Shaping a minibinder to an N-acyl homoserine lactonase

The site considered here, on an N-acyl homoserine lactonase from Ruegeria, poses a problem of mixed chemistry. Strands rich in hydrophobic side chains lie beside loops carrying histidines and acidic residues. A binder must cover the nonpolar surface without burying polar groups that have no partner or forcing like charges together. Every structure and every effect on binding described here is inferred by computation, and none has been observed in an experiment.

Target sequence: MSLAVLDYGLFKVHSNGRIIGISGFAIQTDENETILVDTGLPEKYATNAQSASEEDRLDEFGEVLECKPDNLPAAQLAKLGLTSEDVTLHVCTHTHIDHVGGLHAFPEAPILISANERKLAKPLYWGNARPIDWPECDYLQVEGDVRVMTQRSSISNPKLGAKCHRRCRNTPKDAL

Starting minibinder, 70 residues: GRSFFLSEGKFTKEEVEAYIDKDPEVREAAKKNPSLRIHFQVMIEYSDDISFEILKIVVRAIAAIILRNR

Modelled complex:
Amino acid sequence: MSLAVLDYGLFKVHSNGRIIGISGFAIQTDENETILVDTGLPEKYATNAQSASEEDRLDEFGEVLECKPDNLPAAQLAKLGLTSEDVTLHVCTHTHIDHVGGLHAFPEAPILISANERKLAKPLYWGNARPIDWPECDYLQVEGDVRVMTQRSSISNPKLGAKCHRRCRNTPKDAL
Amino acid sequence: GRSFFLSEGKFTKEEVEAYIDKDPEVREAAKKNPSLRIHFQVMIEYSDDISFEILKIVVRAIAAIILRNR
Repeated sequence: MSLAVLDYGLFKVHSNGRIIGISGFAIQTDENETILVDTGLPEKYATNAQSASEEDRLDEFGEVLECKPDNLPAAQLAKLGLTSEDVTLHVCTHTHIDHVGGLHAFPEAPILISANERKLAKPLYWGNARPIDWPECDYLQVEGDVRVMTQRSSISNPKLGAKCHRRCRNTPKDAL
Repeated sequence: GRSFFLSEGKFTKEEVEAYIDKDPEVREAAKKNPSLRIHFQVMIEYSDDISFEILKIVVRAIAAIILRNR
């Protein structure tokens, strides 16, 4: 099993001047599964970050310092010799726009997410940031609360009962 | 060339290791695939805006996949 750190770009927070590296992770299992943890910013940010930030009102919370075509998840995966079709499962850590923005580029793979995050009809990024729509795909849910850094400060008692009830990824031929 | 900052003051190395050893499912997965500990440490290091509670959920998801895969 291997892990690669994916470079989705840089974001500077207005309120405190912190520069945040936006990271994802690609995990390749010994059984040829590819798990993609987060998907970065929407593709429009790699074309014109200022225009995209204004459309989504992300410019109210910070400045995208770096988002190039190379920072998109497909380009990062290509550095590992992988395509978007190789992704068998997404893990969504939280629903900030800089972590869920590329989900639509991976329509075939199911998304594992906490039940509380999934209840958001349109994910919000730090207050009034314009949400993204949920992609049309299968969702695998785990019990528990997910605390986001800026919008959900309370911690509840999470139950991590990760039941993959669905065969929502393509069943590995070896498992049949 | 990227600047990363871990969340300061939230967690010690001992707290992270104690979580891995305290959770029966994560502990079992780490025995089956020892690289899980290294991967968790790397995810903590490169996670500027992902809290430790969120990373625990990610690690449990990976652990469940490790234990399910045959």

Each variant is made from, and compared with, the best design up to that point, called the template. All changes are in the binder.

Changing phenylalanine 4 to tyrosine leaves the ranking about the same. This loop residue has no stable contact as phenylalanine, whereas the tyrosine meets the target's Ile20 and His96 in a shifted pose. The new contacts bring no evident advantage, and the starting design remains the template.

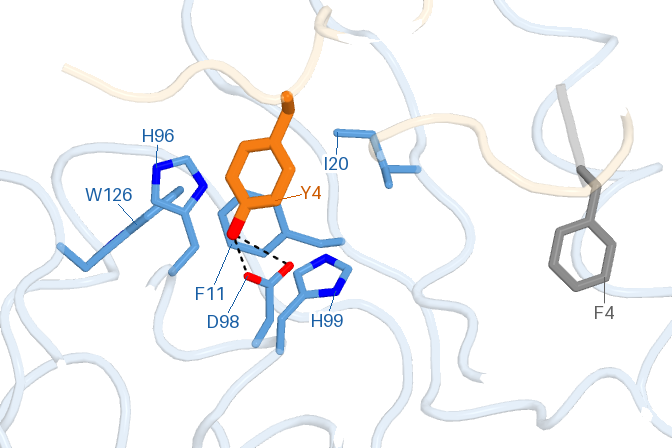
Phenylalanine 4 to tyrosine near the target's Ile20 and His96, with the old binder laid onto the new pose, the old side chain in gray, the new in orange and target residues in blue. Each close-up shows one of several predicted models, with close polar atoms joined by dashes; the discussion ignores those that don't recur across predictions.

The variant changing phenylalanine 5 to tryptophan ranks about level with the template. The original ring, in the same loop, makes no lasting contact, and the larger one only grazes the target's Ile20. The binder's Phe4 also reaches Ile20 as the pose moves, but the change is not kept.

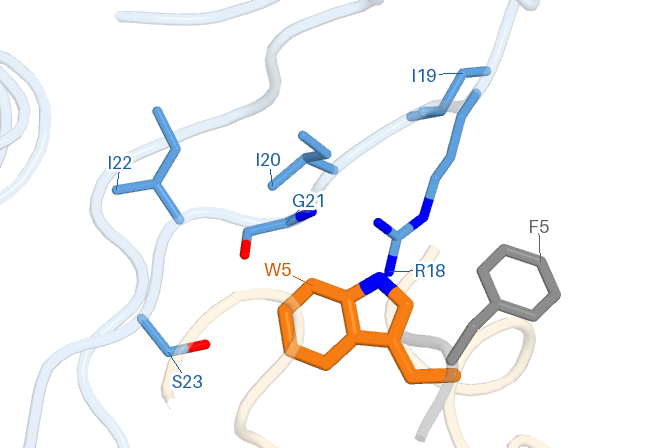
Phenylalanine 5 to tryptophan beside the target's Arg18 through Ser23.

With asparagine 33 to glutamine, the ranking is essentially unchanged. This loop position gives up its contact with the target's Met1 and hydrogen-bonds to Asp30 instead. One interaction may simply offset the other, and asparagine stays.

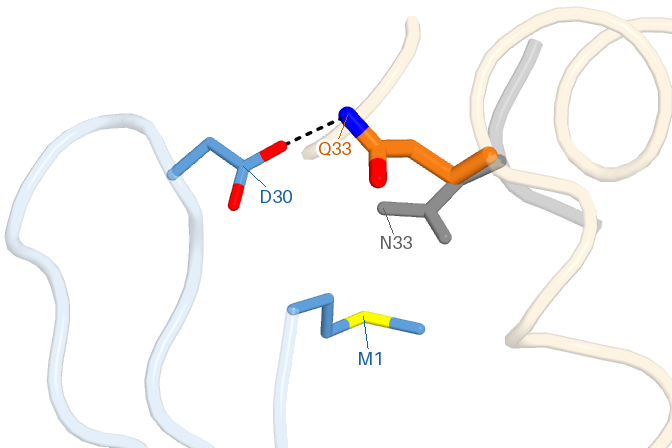
Asparagine 33 to glutamine with the target's Met1 and Asp30.

A variant combining aspartate 49 to histidine, valine 58 to tryptophan and alanine 61 to tyrosine ranks worse. In the template, the loop residue Asp49 touches the target's Ile20 and hydrogen-bonds to His99, close to the like-charged Asp98. On the fourth helix, Val58 rests against the target's Val37 and Ala61 brushes Leu112. The variant cannot be placed reliably, so its contacts are unknown. Crowding by the larger side chains is plausible, but no single change can be blamed, and all are discarded.

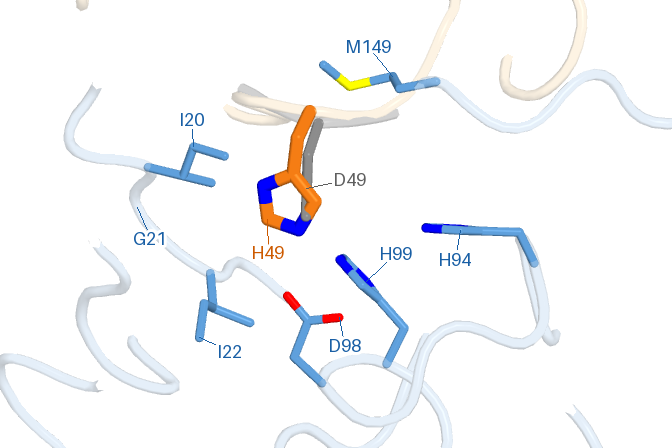
Aspartate 49 to histidine near the target's Ile20, Asp98 and His99, with the variant laid onto the earlier design's pose.

Arginine 2 to lysine, together with serine 3 to asparagine, makes little difference to the ranking. In the opening loop, Arg2 forms a salt bridge with the target's Asp7, hydrogen-bonds to the backbone of Gly9 and touches Gly21. Lysine holds none of these, and position 3 has no persistent contact either way. The binder's Asn33 gains a hydrogen bond to the target's Asp30, which may compensate, or the arginine may contribute little. The template stands.

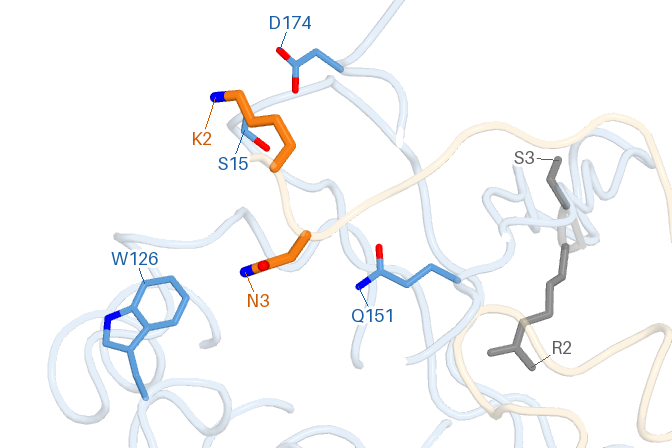
Arginine 2 to lysine and serine 3 to asparagine, with the old binder laid onto the new pose and the target's Ser15, Trp126, Gln151 and Asp174 drawn.

Changing glutamate 53 to methionine ranks neither better nor worse. The glutamate, on the fourth helix, has no settled partner, and methionine only skims the target's Asp145 and Val148, probably burying too little surface to matter. The bond from the binder's Asn33 to the target's Asp30 appears again, and the change is set aside.

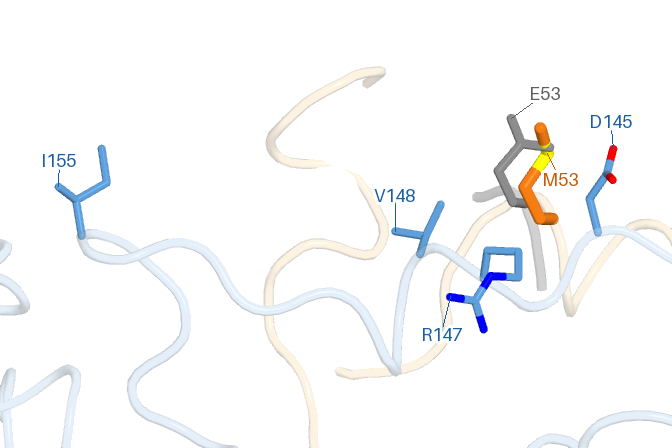
Glutamate 53 to methionine near the target's Asp145, Arg147 and Val148.

Lysine 56 to glutamate also ranks alongside the template. Neither side chain at this helical position engages the target, which presumably explains why reversing the charge is tolerated. The shifted pose once more gives Asn33 its hydrogen bond, but lysine is retained.

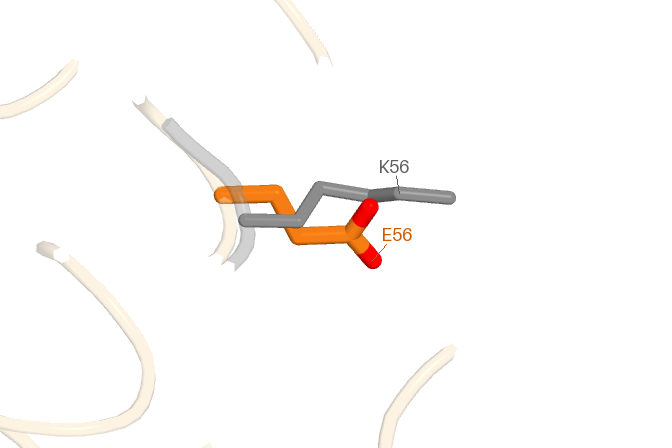
Lysine 56 to glutamate, with no target residue near enough to be drawn.

When asparagine 33 to histidine accompanies serine 35 to lysine, the ranking holds steady. His33 lies against the target's Asp30 in place of Met1, while position 35, on the third helix, only brushes Met1 before and after. Neither change is adopted.

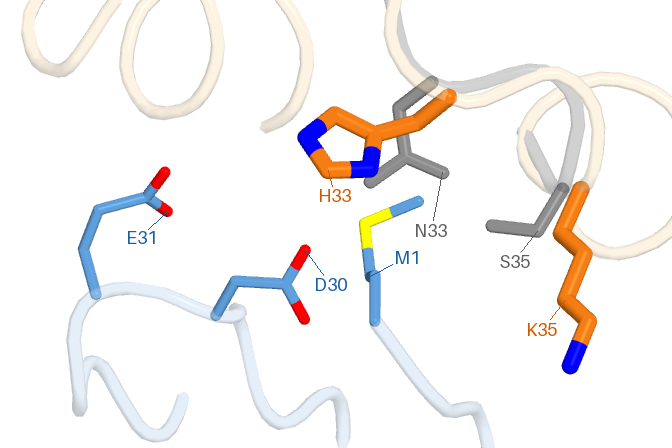
Asparagine 33 to histidine and serine 35 to lysine beside the target's Met1, Asp30 and Glu31.

Serine 35 to proline, isoleucine 54 to valine and alanine 64 to valine together rank about the same as the template. Position 35 keeps its faint contact with the target's Met1, and position 64 remains uninvolved. On the fourth helix, the shorter Val54 retains the target's Thr93 but loses His94, at no apparent cost in this combination. The starting design is still the template.

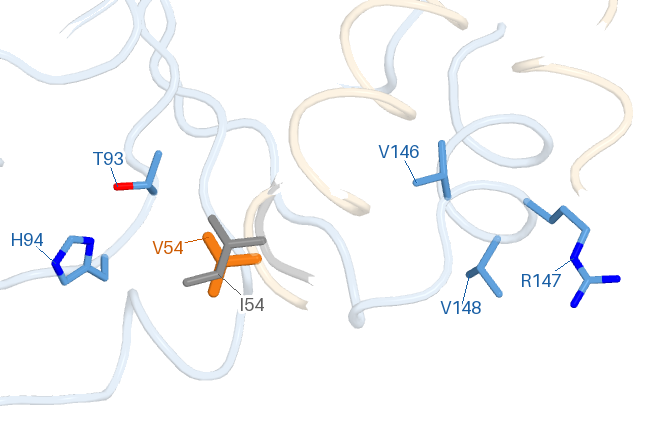
Isoleucine 54 to valine near the target's Thr93 and His94.

The change of isoleucine 57 to phenylalanine ranks better. From the fourth helix, isoleucine only just reaches the target's Val142 and Val146, whereas the ring makes firm contact with Val146 as the binder resettles. A longer, broader hydrophobic side chain probably closes a gap over this nonpolar surface. This variant becomes the template.

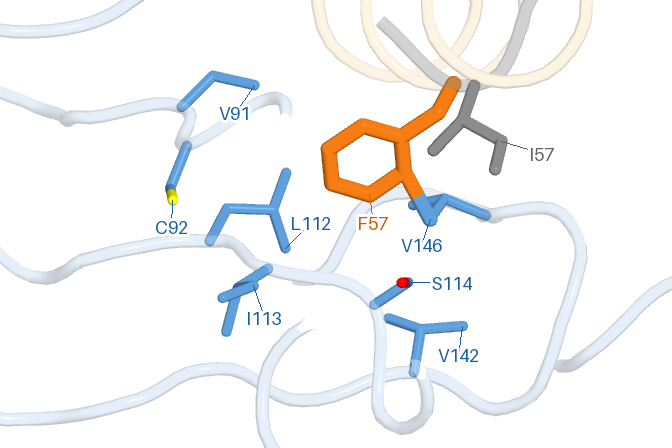
Isoleucine 57 to phenylalanine among the target's Val91, Leu112, Val142 and Val146.

Changing histidine 39 to phenylalanine gives a variant that ranks better. Both rings extend from the third helix onto the target's Met1, Ser2 and Leu3. Phenylalanine forfeits histidine's hydrogen bond to the Met1 backbone, and the binder's Leu36 also loses touch with Met1. The gain despite these losses suggests that a nonpolar ring suits the methionine and leucine better than a polar one. Phe39 is carried forward.

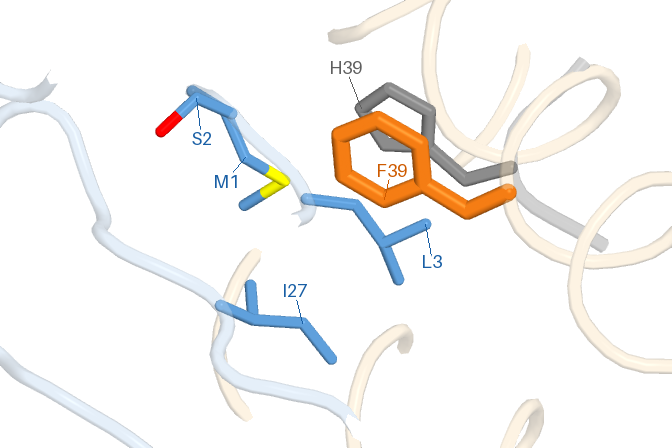
Histidine 39 to phenylalanine with the target's Met1, Ser2, Leu3 and Ile27.

Paired, aspartate 49 to serine and isoleucine 54 to glutamine rank better than the template. Serine gives up contact with the target's Ile20 but keeps a hydrogen bond to His99, adds a backbone bond with His94, and removes the negative charge beside Asp98. Ile54 touches only the target's Thr93 in this template, while glutamine also reaches His94 and hydrogen-bonds to Glu117. The binder's Asn33 meanwhile leaves the target's Met1. Reduced repulsion and new hydrogen bonds could both help, although their shares cannot be separated. Both changes enter the template.

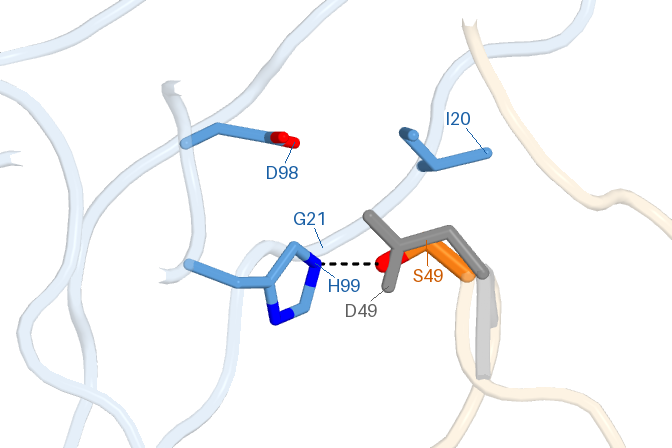
Aspartate 49 to serine near the target's Ile20, Gly21, Asp98 and His99.

With phenylalanine 39 to asparagine, the design ranks worse. The small amide keeps the target's Leu3 but loses Met1 and Ser2. In the altered pose, the binder's Asn33, Ser35 and Leu36 move onto Met1, while its Phe4 leaves the target's Leu58 and Phe61. Taken with the histidine comparison, this suggests that the patch favors a large nonpolar side chain over a polar one. Phenylalanine stays.

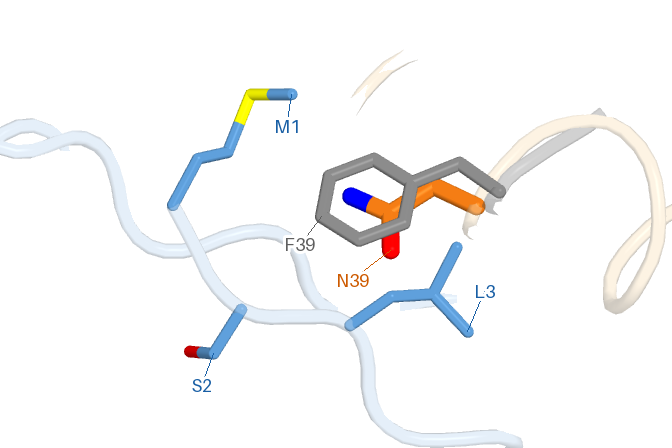
Phenylalanine 39 to asparagine against the target's Met1, Ser2 and Leu3.

A variant carrying phenylalanine 5 to proline, glycine 9 to proline and isoleucine 50 to phenylalanine ranks better. Position 5 loses a glancing contact with the target's Phe61, and neither proline holds the target, though they may stiffen their loop. In the loop before the fourth helix, Phe50 keeps isoleucine's contacts with the target's Thr93 and His99 and extends to Ser23 and Phe25. The binder's Ser49 gains a backbone hydrogen bond with His99, while its Phe4 parts from the target's Leu58 and Phe61. Fuller packing by the new ring is a plausible explanation, but it is not tested alone. All three changes are kept.

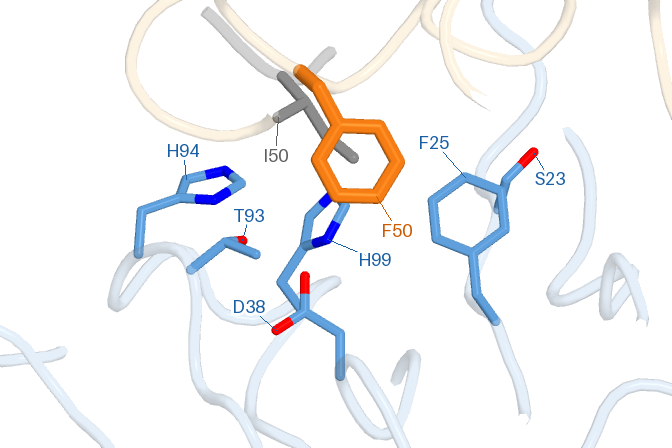
Isoleucine 50 to phenylalanine among the target's Ser23, Phe25, Thr93 and His99.

Phenylalanine 4 to tyrosine, now with glutamate 25 to leucine, leaves the ranking much as it was. Position 4 loses its contact with the target's Leu10, and position 25, on the second helix, trades a light touch on the target's Arg147 for one on Val146. Neither position appears decisive, and the template is unaltered.

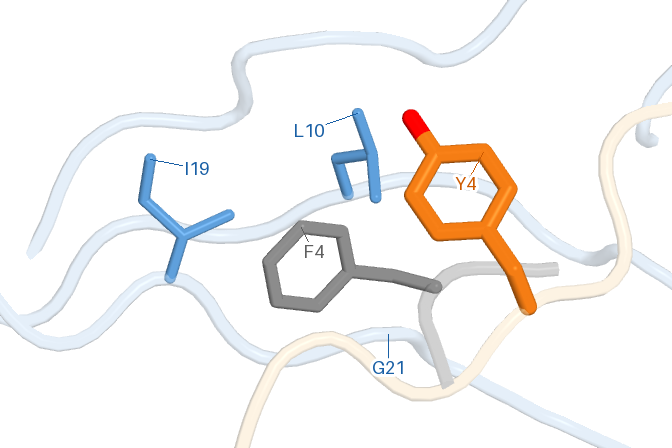
Phenylalanine 4 to tyrosine near the target's Leu10, Ile19 and Gly21.

The best design therefore carries Pro5, Pro9, Phe39, Ser49, Phe50, Gln54 and Phe57. It ranks far better than the start, and its interface is predicted with confidence.

Final sequence: GRSFPLSEPKFTKEEVEAYIDKDPEVREAAKKNPSLRIFFQVMIEYSDSFSFEQLKFVVRAIAAIILRNR

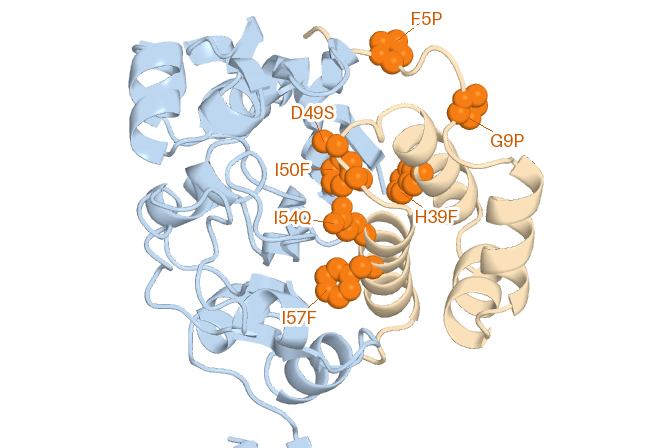
The final complex, with the target in pale blue, the binder in pale orange and side chains that differ from the start as orange spheres.

The predictions favor aromatic side chains over this target's nonpolar surface. The clearest evidence is for the binder's Phe39, on the target's Met1 through Leu3, and Phe57, which in the final model lies among the target's Val91, Leu112, Ile113, Ser114, Val142 and Val146. Phe50, between the target's Phe25 and His99, fits the pattern but is supported only in combination. The binder's Val42, Met43, Tyr46, Val58, Ile62, Ile65 and Ile66 complete the hydrophobic face.

Beside the target's histidines, the predictions favor neutral hydrogen-bonding residues, tested as a pair: a small serine at 49, bonded to the target's His99 and the Gly21 backbone, and glutamine at 54, bonded to His94 in the final model. They argue against a polar residue at 39, against enlarging 49, 58 and 61 together, and more tentatively against a negative charge beside the target's Asp98. The changes tried at binder positions 2, 3, 4, 33, 35, 53 and 56 bring little predicted benefit, even where they add a contact.